The starting design was a nanobody directed at an SCP2 sterol-binding domain-containing protein from an Actinomycetes bacterium.

Starting design: QVQLQESGGGLVQPGGSLRLSCAASGRDFSTAFMSWFRQAPGKEREFVAVAADSEGDTFYADSVQGRFTVSRDDAKNTVYLQMNSLKPEDTAVYYCAIAVFSPGYPMKMYWGQGTQVTVSS

Target: MLLERAQAVTPDSVEAFFEELASRGHEPLLRKATGSARFDVGDGKRTERWSVTIDKGDIRVSRKNAAADCVVRADKASFERAVVGDLNLMAAVLRGEVVVEGDPRLLVVIQRLFPRPSGRRPRRKSSGSARKPK

In silico complex, binder last:
């Protein structure tokens, strides 16, 4: 038995984010959006690529190294913070921590899919804590 | 050639309001993000708000969410910051910052000179 879930001890939040996005299928918040974005997420040794295509709210995700309307490059630590709500992605772009090439408006549209940038609580589990523990 | 001209700063009592403006010229800003940063004495410059377009795609720092509204008028190349319910901790120099994106190149950031906002009783 191959147990690839060994990473569940330290789950890969980036992979989890894109897998959830892929399972979503249609996103009403993006129903007027069409385009593609590629996320190049590096850890200093290798780059993982996630290609997201949006067609009037229909979301597809792949691992292909595809051309895209918008290319987002970030180190893995920064992107992990963004997908768990500990980093305001737009602020990170404006500070130059996250590099964006191409059409930046598509990133704005996709930013709506990220958790709210609050930084006030760790995202330990969502089922019982969906509001705000203090 | 790029010029950013800020205005609208001043002294205001807690609970008051101010509206900042920043007019930009010298290049095509049609794909730019128009934003505001601020720097309080002894602190690092921090993000306040960004208008990614004139159609309401806006983002805010948590500390100003619900009190500040950023907007832009692309015909005038101008970004605005409406600041309501001001608090003493909003006291800072506010900077207009415009980010221009080009294919194959890093983002280019342009900064204004800043305008002082002081919230004091």

All structures and binding outcomes here were predicted, not measured. Numbering runs sequentially along each chain and follows no antibody scheme.

The binder sat on a largely hydrophobic surface. Its framework residues Phe37 and Phe47, Val50 of CDR2, and Met107 and Met109 of CDR3 gathered around target Leu94. Binder Phe33 and Phe59 lay against target Met90, binder Phe101 met target Val100 and Pro104, and binder Asp57 formed a salt bridge with target Arg112. This design was the first baseline.

## Round 1: positions 30 and 33

Ser30→Tyr and Phe33→Ser altered CDR1. Ser30 had no stable partner, while Phe33 rested on target Met90 and Pro104. Compared with the baseline, the variant showed a large loss of predicted affinity. It could not be placed reliably, perhaps because a small, polar serine cannot cover that hydrophobic patch.

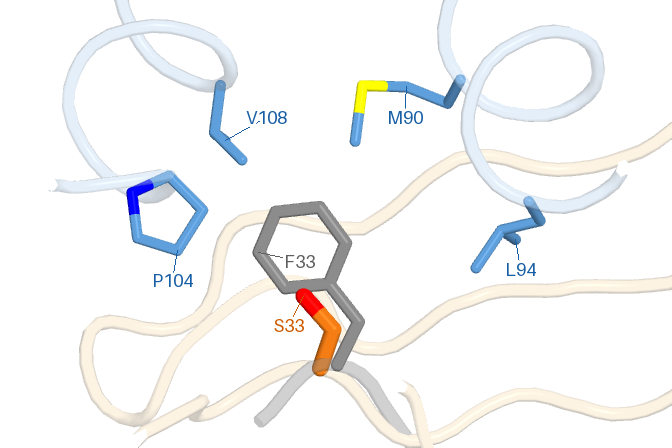
Phe33→Ser, laid onto the earlier pose, with the old side chain gray, the new one orange, and target Met90, Leu94, Pro104 and Val108 blue. These views use one predicted model apiece and draw its polar contacts as dashes; the discussion ignores those that don't recur across predictions.

## Round 2: positions 31, 59 and 101

Thr31→Ile, Phe59→Ile and Phe101→Arg spanned all three CDRs. Thr31 grazed target Pro104, Phe59 lay on target Met90, Val108 and Gln111, and Phe101 on target Val100 and Pro104. This binder was predicted to stick far worse than the baseline. No dependable pose emerged, plausibly because two contacting rings were removed at once.

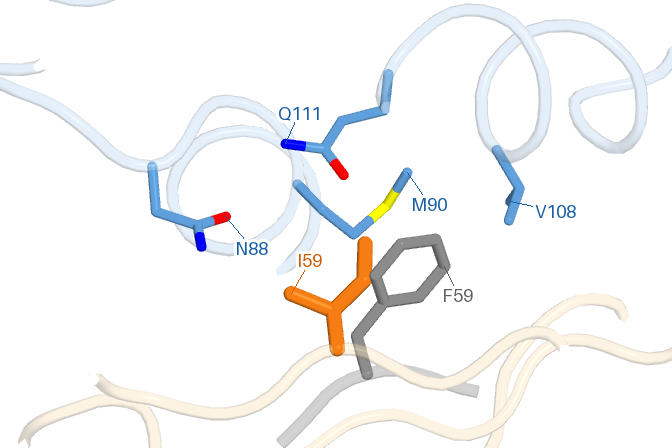
Phe59→Ile beside target Asn88, Met90, Val108 and Gln111.

## Round 3: positions 30 and 103

Ser30→Gly in CDR1 and Pro103→Asp in CDR3 replaced residues with no lasting target contact. Grafting them onto the baseline loosened its modelled grip. The new residues found no partners either, so contacts did not explain the loss.

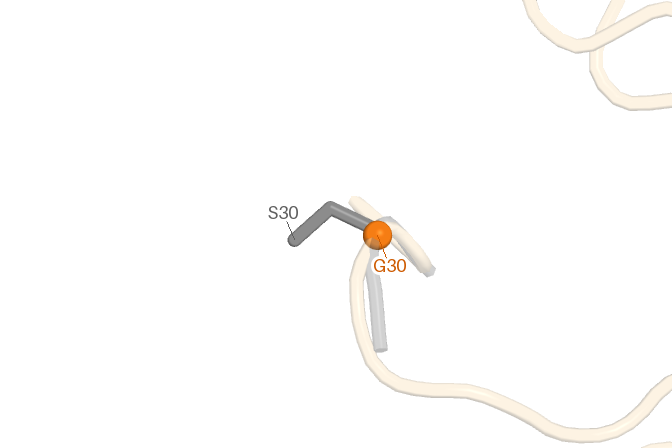
Ser30→Gly, with the old binder laid onto the new pose and no target residue near enough to draw.

## Round 4: positions 104 and 107

Gly104→Asn and Met107→Tyr both fell in CDR3, where Gly104 brushed target Glu101 and Met107 pressed against target Val93 and Leu94. The prediction was severely impaired binding, with no reliable pose. A rigid ring may have fitted poorly where flexible methionine had sat.

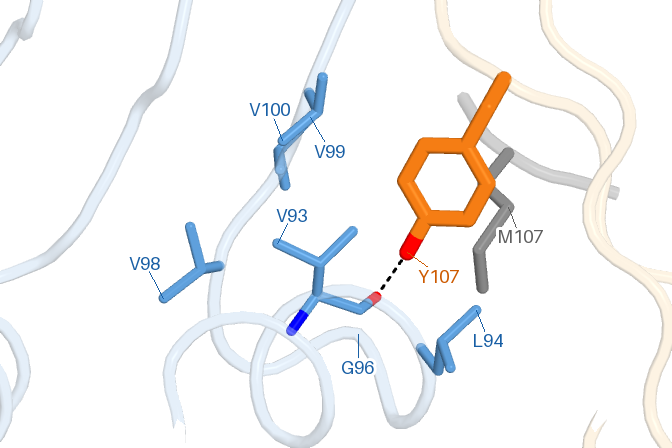
Met107→Tyr near target Val93, Leu94, Gly96 and Val100.

## Round 5: positions 104 and 107 again

Gly104→Lys and Met107→Phe changed the same residues, facing target Glu101, Val93 and Leu94. On this prediction, binding would be much weaker. The pose was again unresolved, despite the chance to pair lysine with glutamate. The loop may have needed glycine's backbone freedom, methionine's pliability, or both.

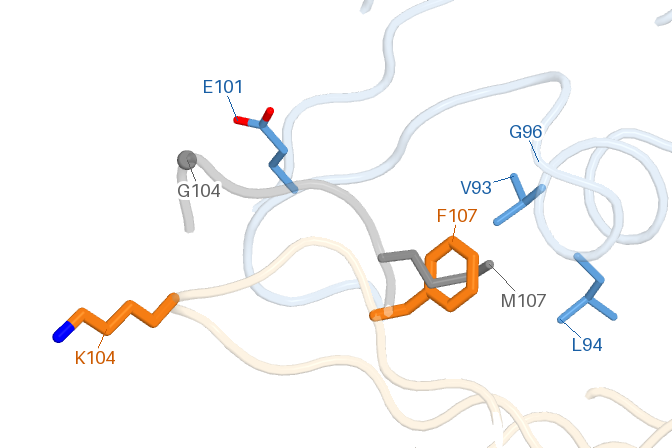
Met107→Phe and Gly104→Lys with target Val93, Leu94, Gly96 and Glu101.

## Round 6: positions 35 and 104

Ser35→Trp in CDR1 accompanied Gly104→Val. The old residues lightly touched target Leu94 and Glu101, respectively. Predicted affinity came out far behind the baseline, and no convincing complex formed. Tryptophan probably crowded target Leu94, although losing glycine could also have mattered.

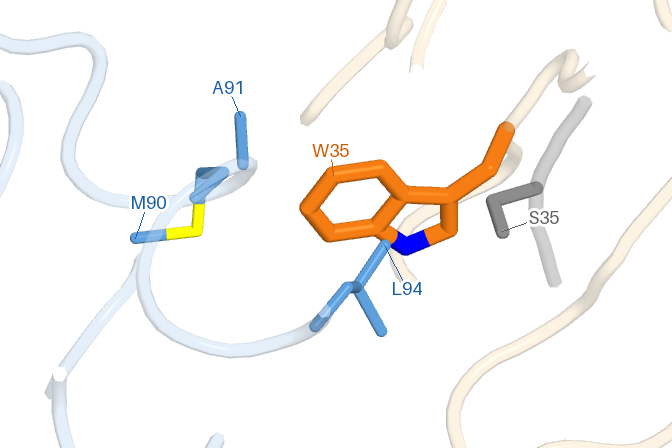
Ser35→Trp beside target Met90, Ala91 and Leu94.

## Round 7: positions 52 and 109

Ala52→Val in CDR2 and Met109→Gln in CDR3 were made on the still unchanged starting design. Ala52 just reached target Val108, and Met109 rested on target Leu94. The variant showed a gain in predicted affinity and became the baseline.

Val52 now packed against target Val108, and Gln109 against target Gly96. Binder Ser35 settled onto target Leu94, while binder Met107 left it for target Val100, adding a backbone hydrogen bond. Binder Asp57 and Phe59 lost some packing. Valine's extra bulk and the backbone pairing may both have helped, but neither replacement was tested alone.

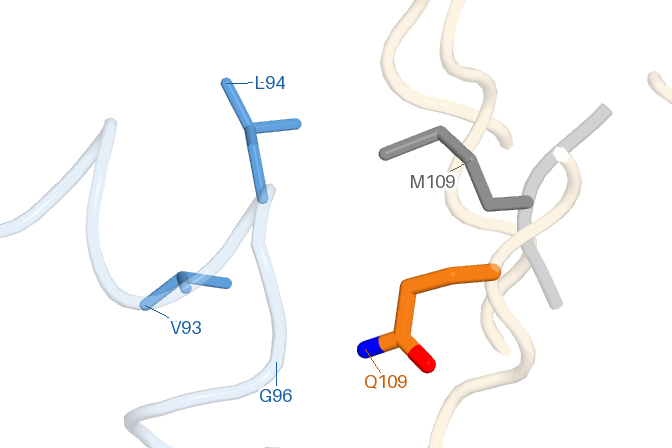
Met109→Gln near target Val93, Leu94 and Gly96.

## Round 8: positions 33 and 55

Phe33→Trp came with Glu55→Asp in CDR2. Phe33 by now contacted target Met90, Leu94, Pro104 and Val108, whereas Glu55 had no regular partner. The variant was predicted to stick worse than the baseline. Trp33 kept those contacts and, like binder Phe101, gained target Val93, but binder Met107 stopped packing against target Val100. The larger ring may have displaced CDR3.

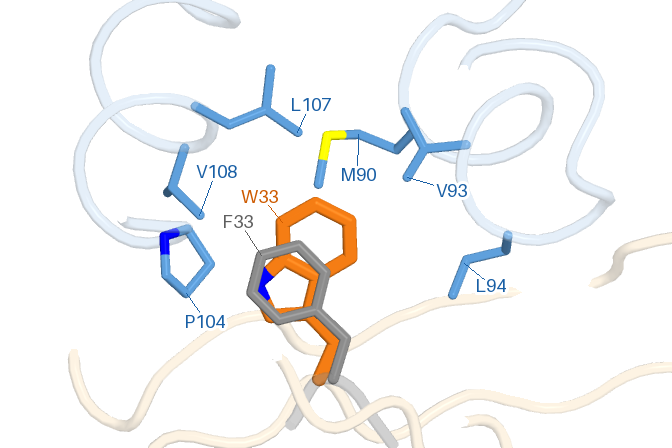
Phe33→Trp among target Met90, Val93, Leu94, Pro104 and Val108.

## Round 9: positions 33 and 53

Phe33→Trp, in the same hydrophobic patch, was paired with Asp53→Asn at a CDR2 position lacking steady contact. The pair loosened the baseline's predicted grip. Asn53 found no partner, and the gains at target Val93 again came with lost packing between binder Met107 and target Val100.

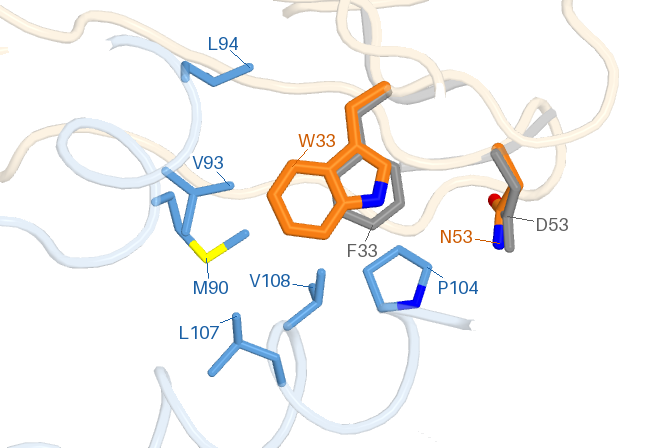
Phe33→Trp and Asp53→Asn, with the old binder laid onto the new pose, near target Met90, Val93, Leu94 and Pro104.

## Round 10: positions 33 and 102

Phe33→Trp next joined Ser102→Glu in CDR3, where serine skimmed target Gly102. Modelling gave impaired binding. Glu102 made the same faint contact, and binder Phe59 regained target Met90. Yet Trp33 again reached target Val93 while binder Met107 lost its packing on target Val100, suggesting a shared cause.

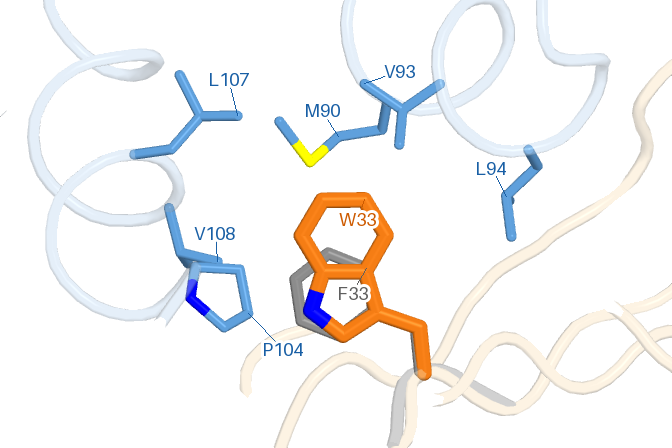
Phe33→Trp, with the old binder laid onto the new pose, beside target Met90, Val93, Pro104 and Val108.

## Round 11: positions 33, 102 and 105

Phe33→Trp and Ser102→Glu were combined with Tyr105→Arg in CDR3. Tyr105 lightly touched target Val100, Glu101 and Gly102. On this prediction, binding would be weaker than the baseline's. Arg105 stayed equally peripheral, binder Val52 and Phe59 gained target Met90, and binder Met107 lost the same packing. Tryptophan, common to all four variants, was the likeliest cause despite its extra contact.

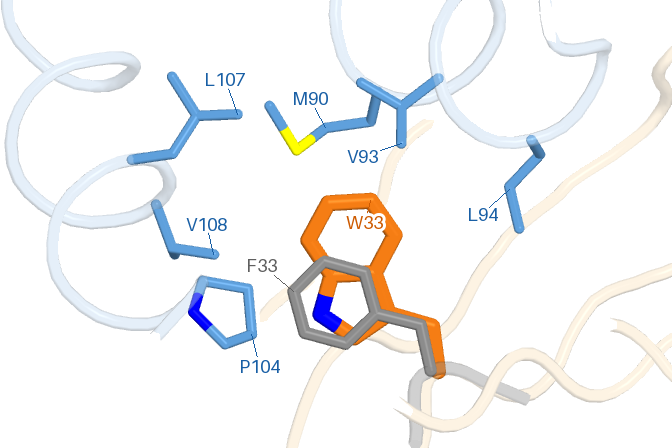
Phe33→Trp with target Met90, Val93, Leu94, Leu107 and Val108.

## Round 12: positions 35 and 103

Ser35→Phe and Pro103→Ser replaced a residue packed against target Leu94 and one without a stable partner. Computed affinity fell far behind the baseline, with no trustworthy pose. As with tryptophan, there was probably too little room for a ring at binder position 35.

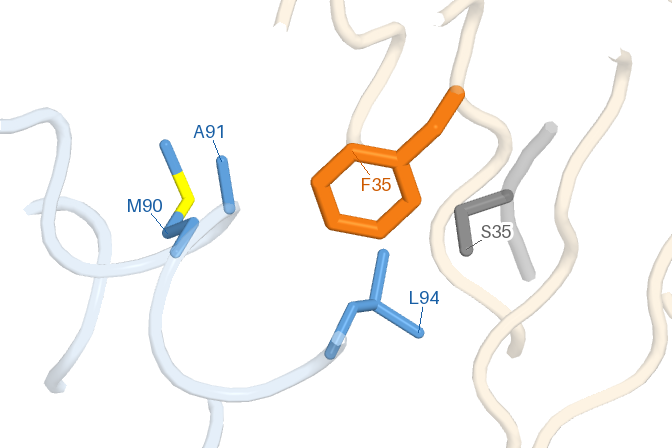
Ser35→Phe beside target Met90, Ala91 and Leu94.

## Round 13: positions 33, 101 and 109

The replacements were Phe33→Tyr, Phe101→Leu and Gln109→Arg. Phe33 occupied the patch around target Met90, Phe101 lay on target Val100 and Pro104, and Gln109 on target Gly96. Relative to the baseline, predicted affinity dropped sharply, and the binder could not be positioned with confidence. Burying a hydroxyl at position 33 may have been costly, but the three effects could not be separated.

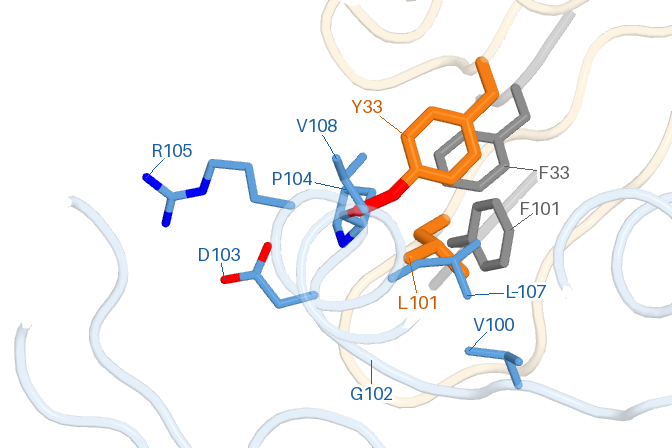
Phe33→Tyr and Phe101→Leu near target Val100, Pro104, Arg105 and Val108.

## Round 14: positions 35, 101 and 104

Ser35→Trp, Phe101→Thr and Gly104→Tyr came together. Ser35 met target Leu94, Phe101 covered target Val100 and Pro104, and Gly104 grazed target Glu101. The variant was expected to stick far worse than the baseline. It had no reliable pose, perhaps because bulk was added at two small residues while a packing ring was removed.

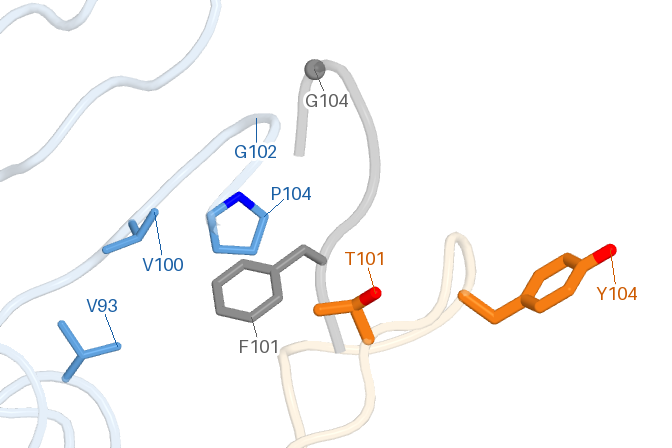
Phe101→Thr and Gly104→Tyr with target Val93, Val100, Gly102 and Pro104.

## Round 15: positions 57 and 105

Asp57→Gly in CDR2 accompanied Tyr105→Arg. Asp57 by now only brushed target Arg112, and Tyr105 skimmed target Val100 through Gly102. Grafting the pair onto the baseline improved its predicted grip, and both were carried forward.

Gly57 had no steady contact and Arg105 kept the same light ones, but binder Gln109 gained a hydrogen bond to the backbone of target Leu94. Local contacts did not explain the gain, which may have reflected a small shift in seating.

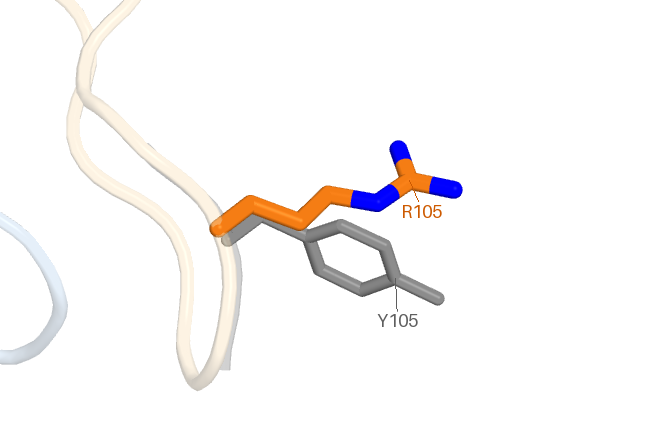
Tyr105→Arg, with no target residue near enough to draw.

## Round 16: positions 99 and 101

Ala99→Pro and Phe101→Tyr altered CDR3. Ala99 just reached target Leu94, while Phe101 rested on target Val93, Val100 and Pro104. Modelling gave greatly impaired binding.

Pro99 made no stable contact, and Tyr101 retained only target Pro104. Binder Phe33 gained target Arg105, but binder Thr31 and Ser35 lost their packing, and binder Asp62 lost a salt bridge to target Arg116. Proline, which restricts the backbone and lacks an amide hydrogen, may have distorted the base of the loop.

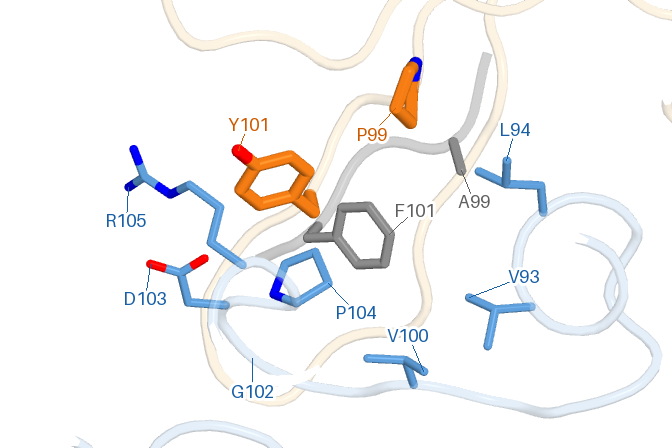
Phe101→Tyr and Ala99→Pro near target Val93, Leu94, Val100 and Pro104.

## Round 17: positions 101, 105 and 106

Phe101→Tyr, Arg105→Ser and Pro106→Lys all lay in the binder's CDR3. Phe101 contacted target Val93, Val100 and Pro104, binder Arg105 skimmed target Val100 through Gly102, and Pro106 rested on target Glu101. On this prediction, binding would be stronger, and all three were kept.

Tyr101 packed against target Asp103, Pro104 and Arg105, Ser105 made a backbone-to-backbone hydrogen bond with target Gly102, and Lys106 lay along target Val99 and Glu101. Among other shifts, binder Met107 traded target Val99 for Pro104, and binder Gln109 moved its hydrogen bond to target Val93. Removing proline may have freed the loop to pair with the target backbone, while tyrosine may have suited its more polar neighbours. Tyrosine was evidently tolerated here, which pointed to Pro99 in the previous round.

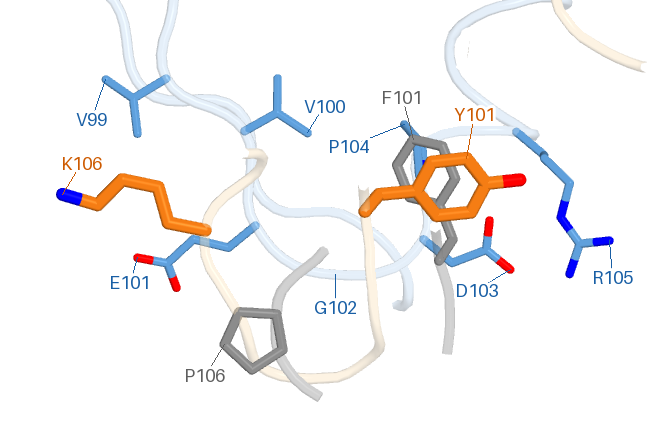
Phe101→Tyr and Pro106→Lys with target Val99, Glu101, Asp103, Pro104 and Arg105.

## What the target wanted

Round 17 gave the best design, predicted to bind far better than the start. It carried Ala52→Val, Asp57→Gly, Phe101→Tyr, Tyr105→Ser, Pro106→Lys and Met109→Gln.

Final design: QVQLQESGGGLVQPGGSLRLSCAASGRDFSTAFMSWFRQAPGKEREFVAVAVDSEGGTFYADSVQGRFTVSRDDAKNTVYLQMNSLKPEDTAVYYCAIAVYSPGSKMKQYWGQGTQVTVSS

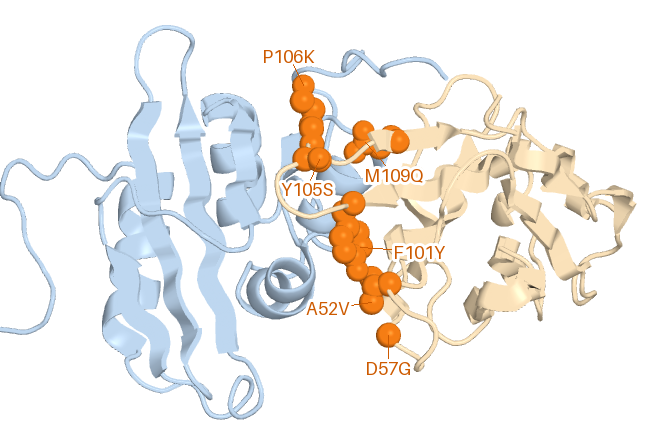
The final complex, with the target pale blue, the binder pale orange, and side chains that differ from the start as orange spheres.

The predictions favored hydrophobic cover for the target's helical surface at Met90, Ala91, Leu94, Pro104 and Val108. The binder supplied it with phenylalanines at 33, 37, 47 and 59 and valines at 50 and 52, beside a small serine at 35. In CDR3, the predictions favored phenylalanine or tyrosine at 101, glycine at 104 and flexible methionine at 107. Polar contacts completed the interface: binder residues 105 and 107 paired with the backbone of target Gly102 and Val100, binder Gln109 hydrogen-bonded to target Val93, and binder Asp62 formed a salt bridge with target Arg116.

The predictions disfavored variants that replaced binder Phe33 or Gly104, put rings at 35 or 107, removed the ring at 101, or put proline at 99. Because replacements always came in combination, each of these cautions remains an inference.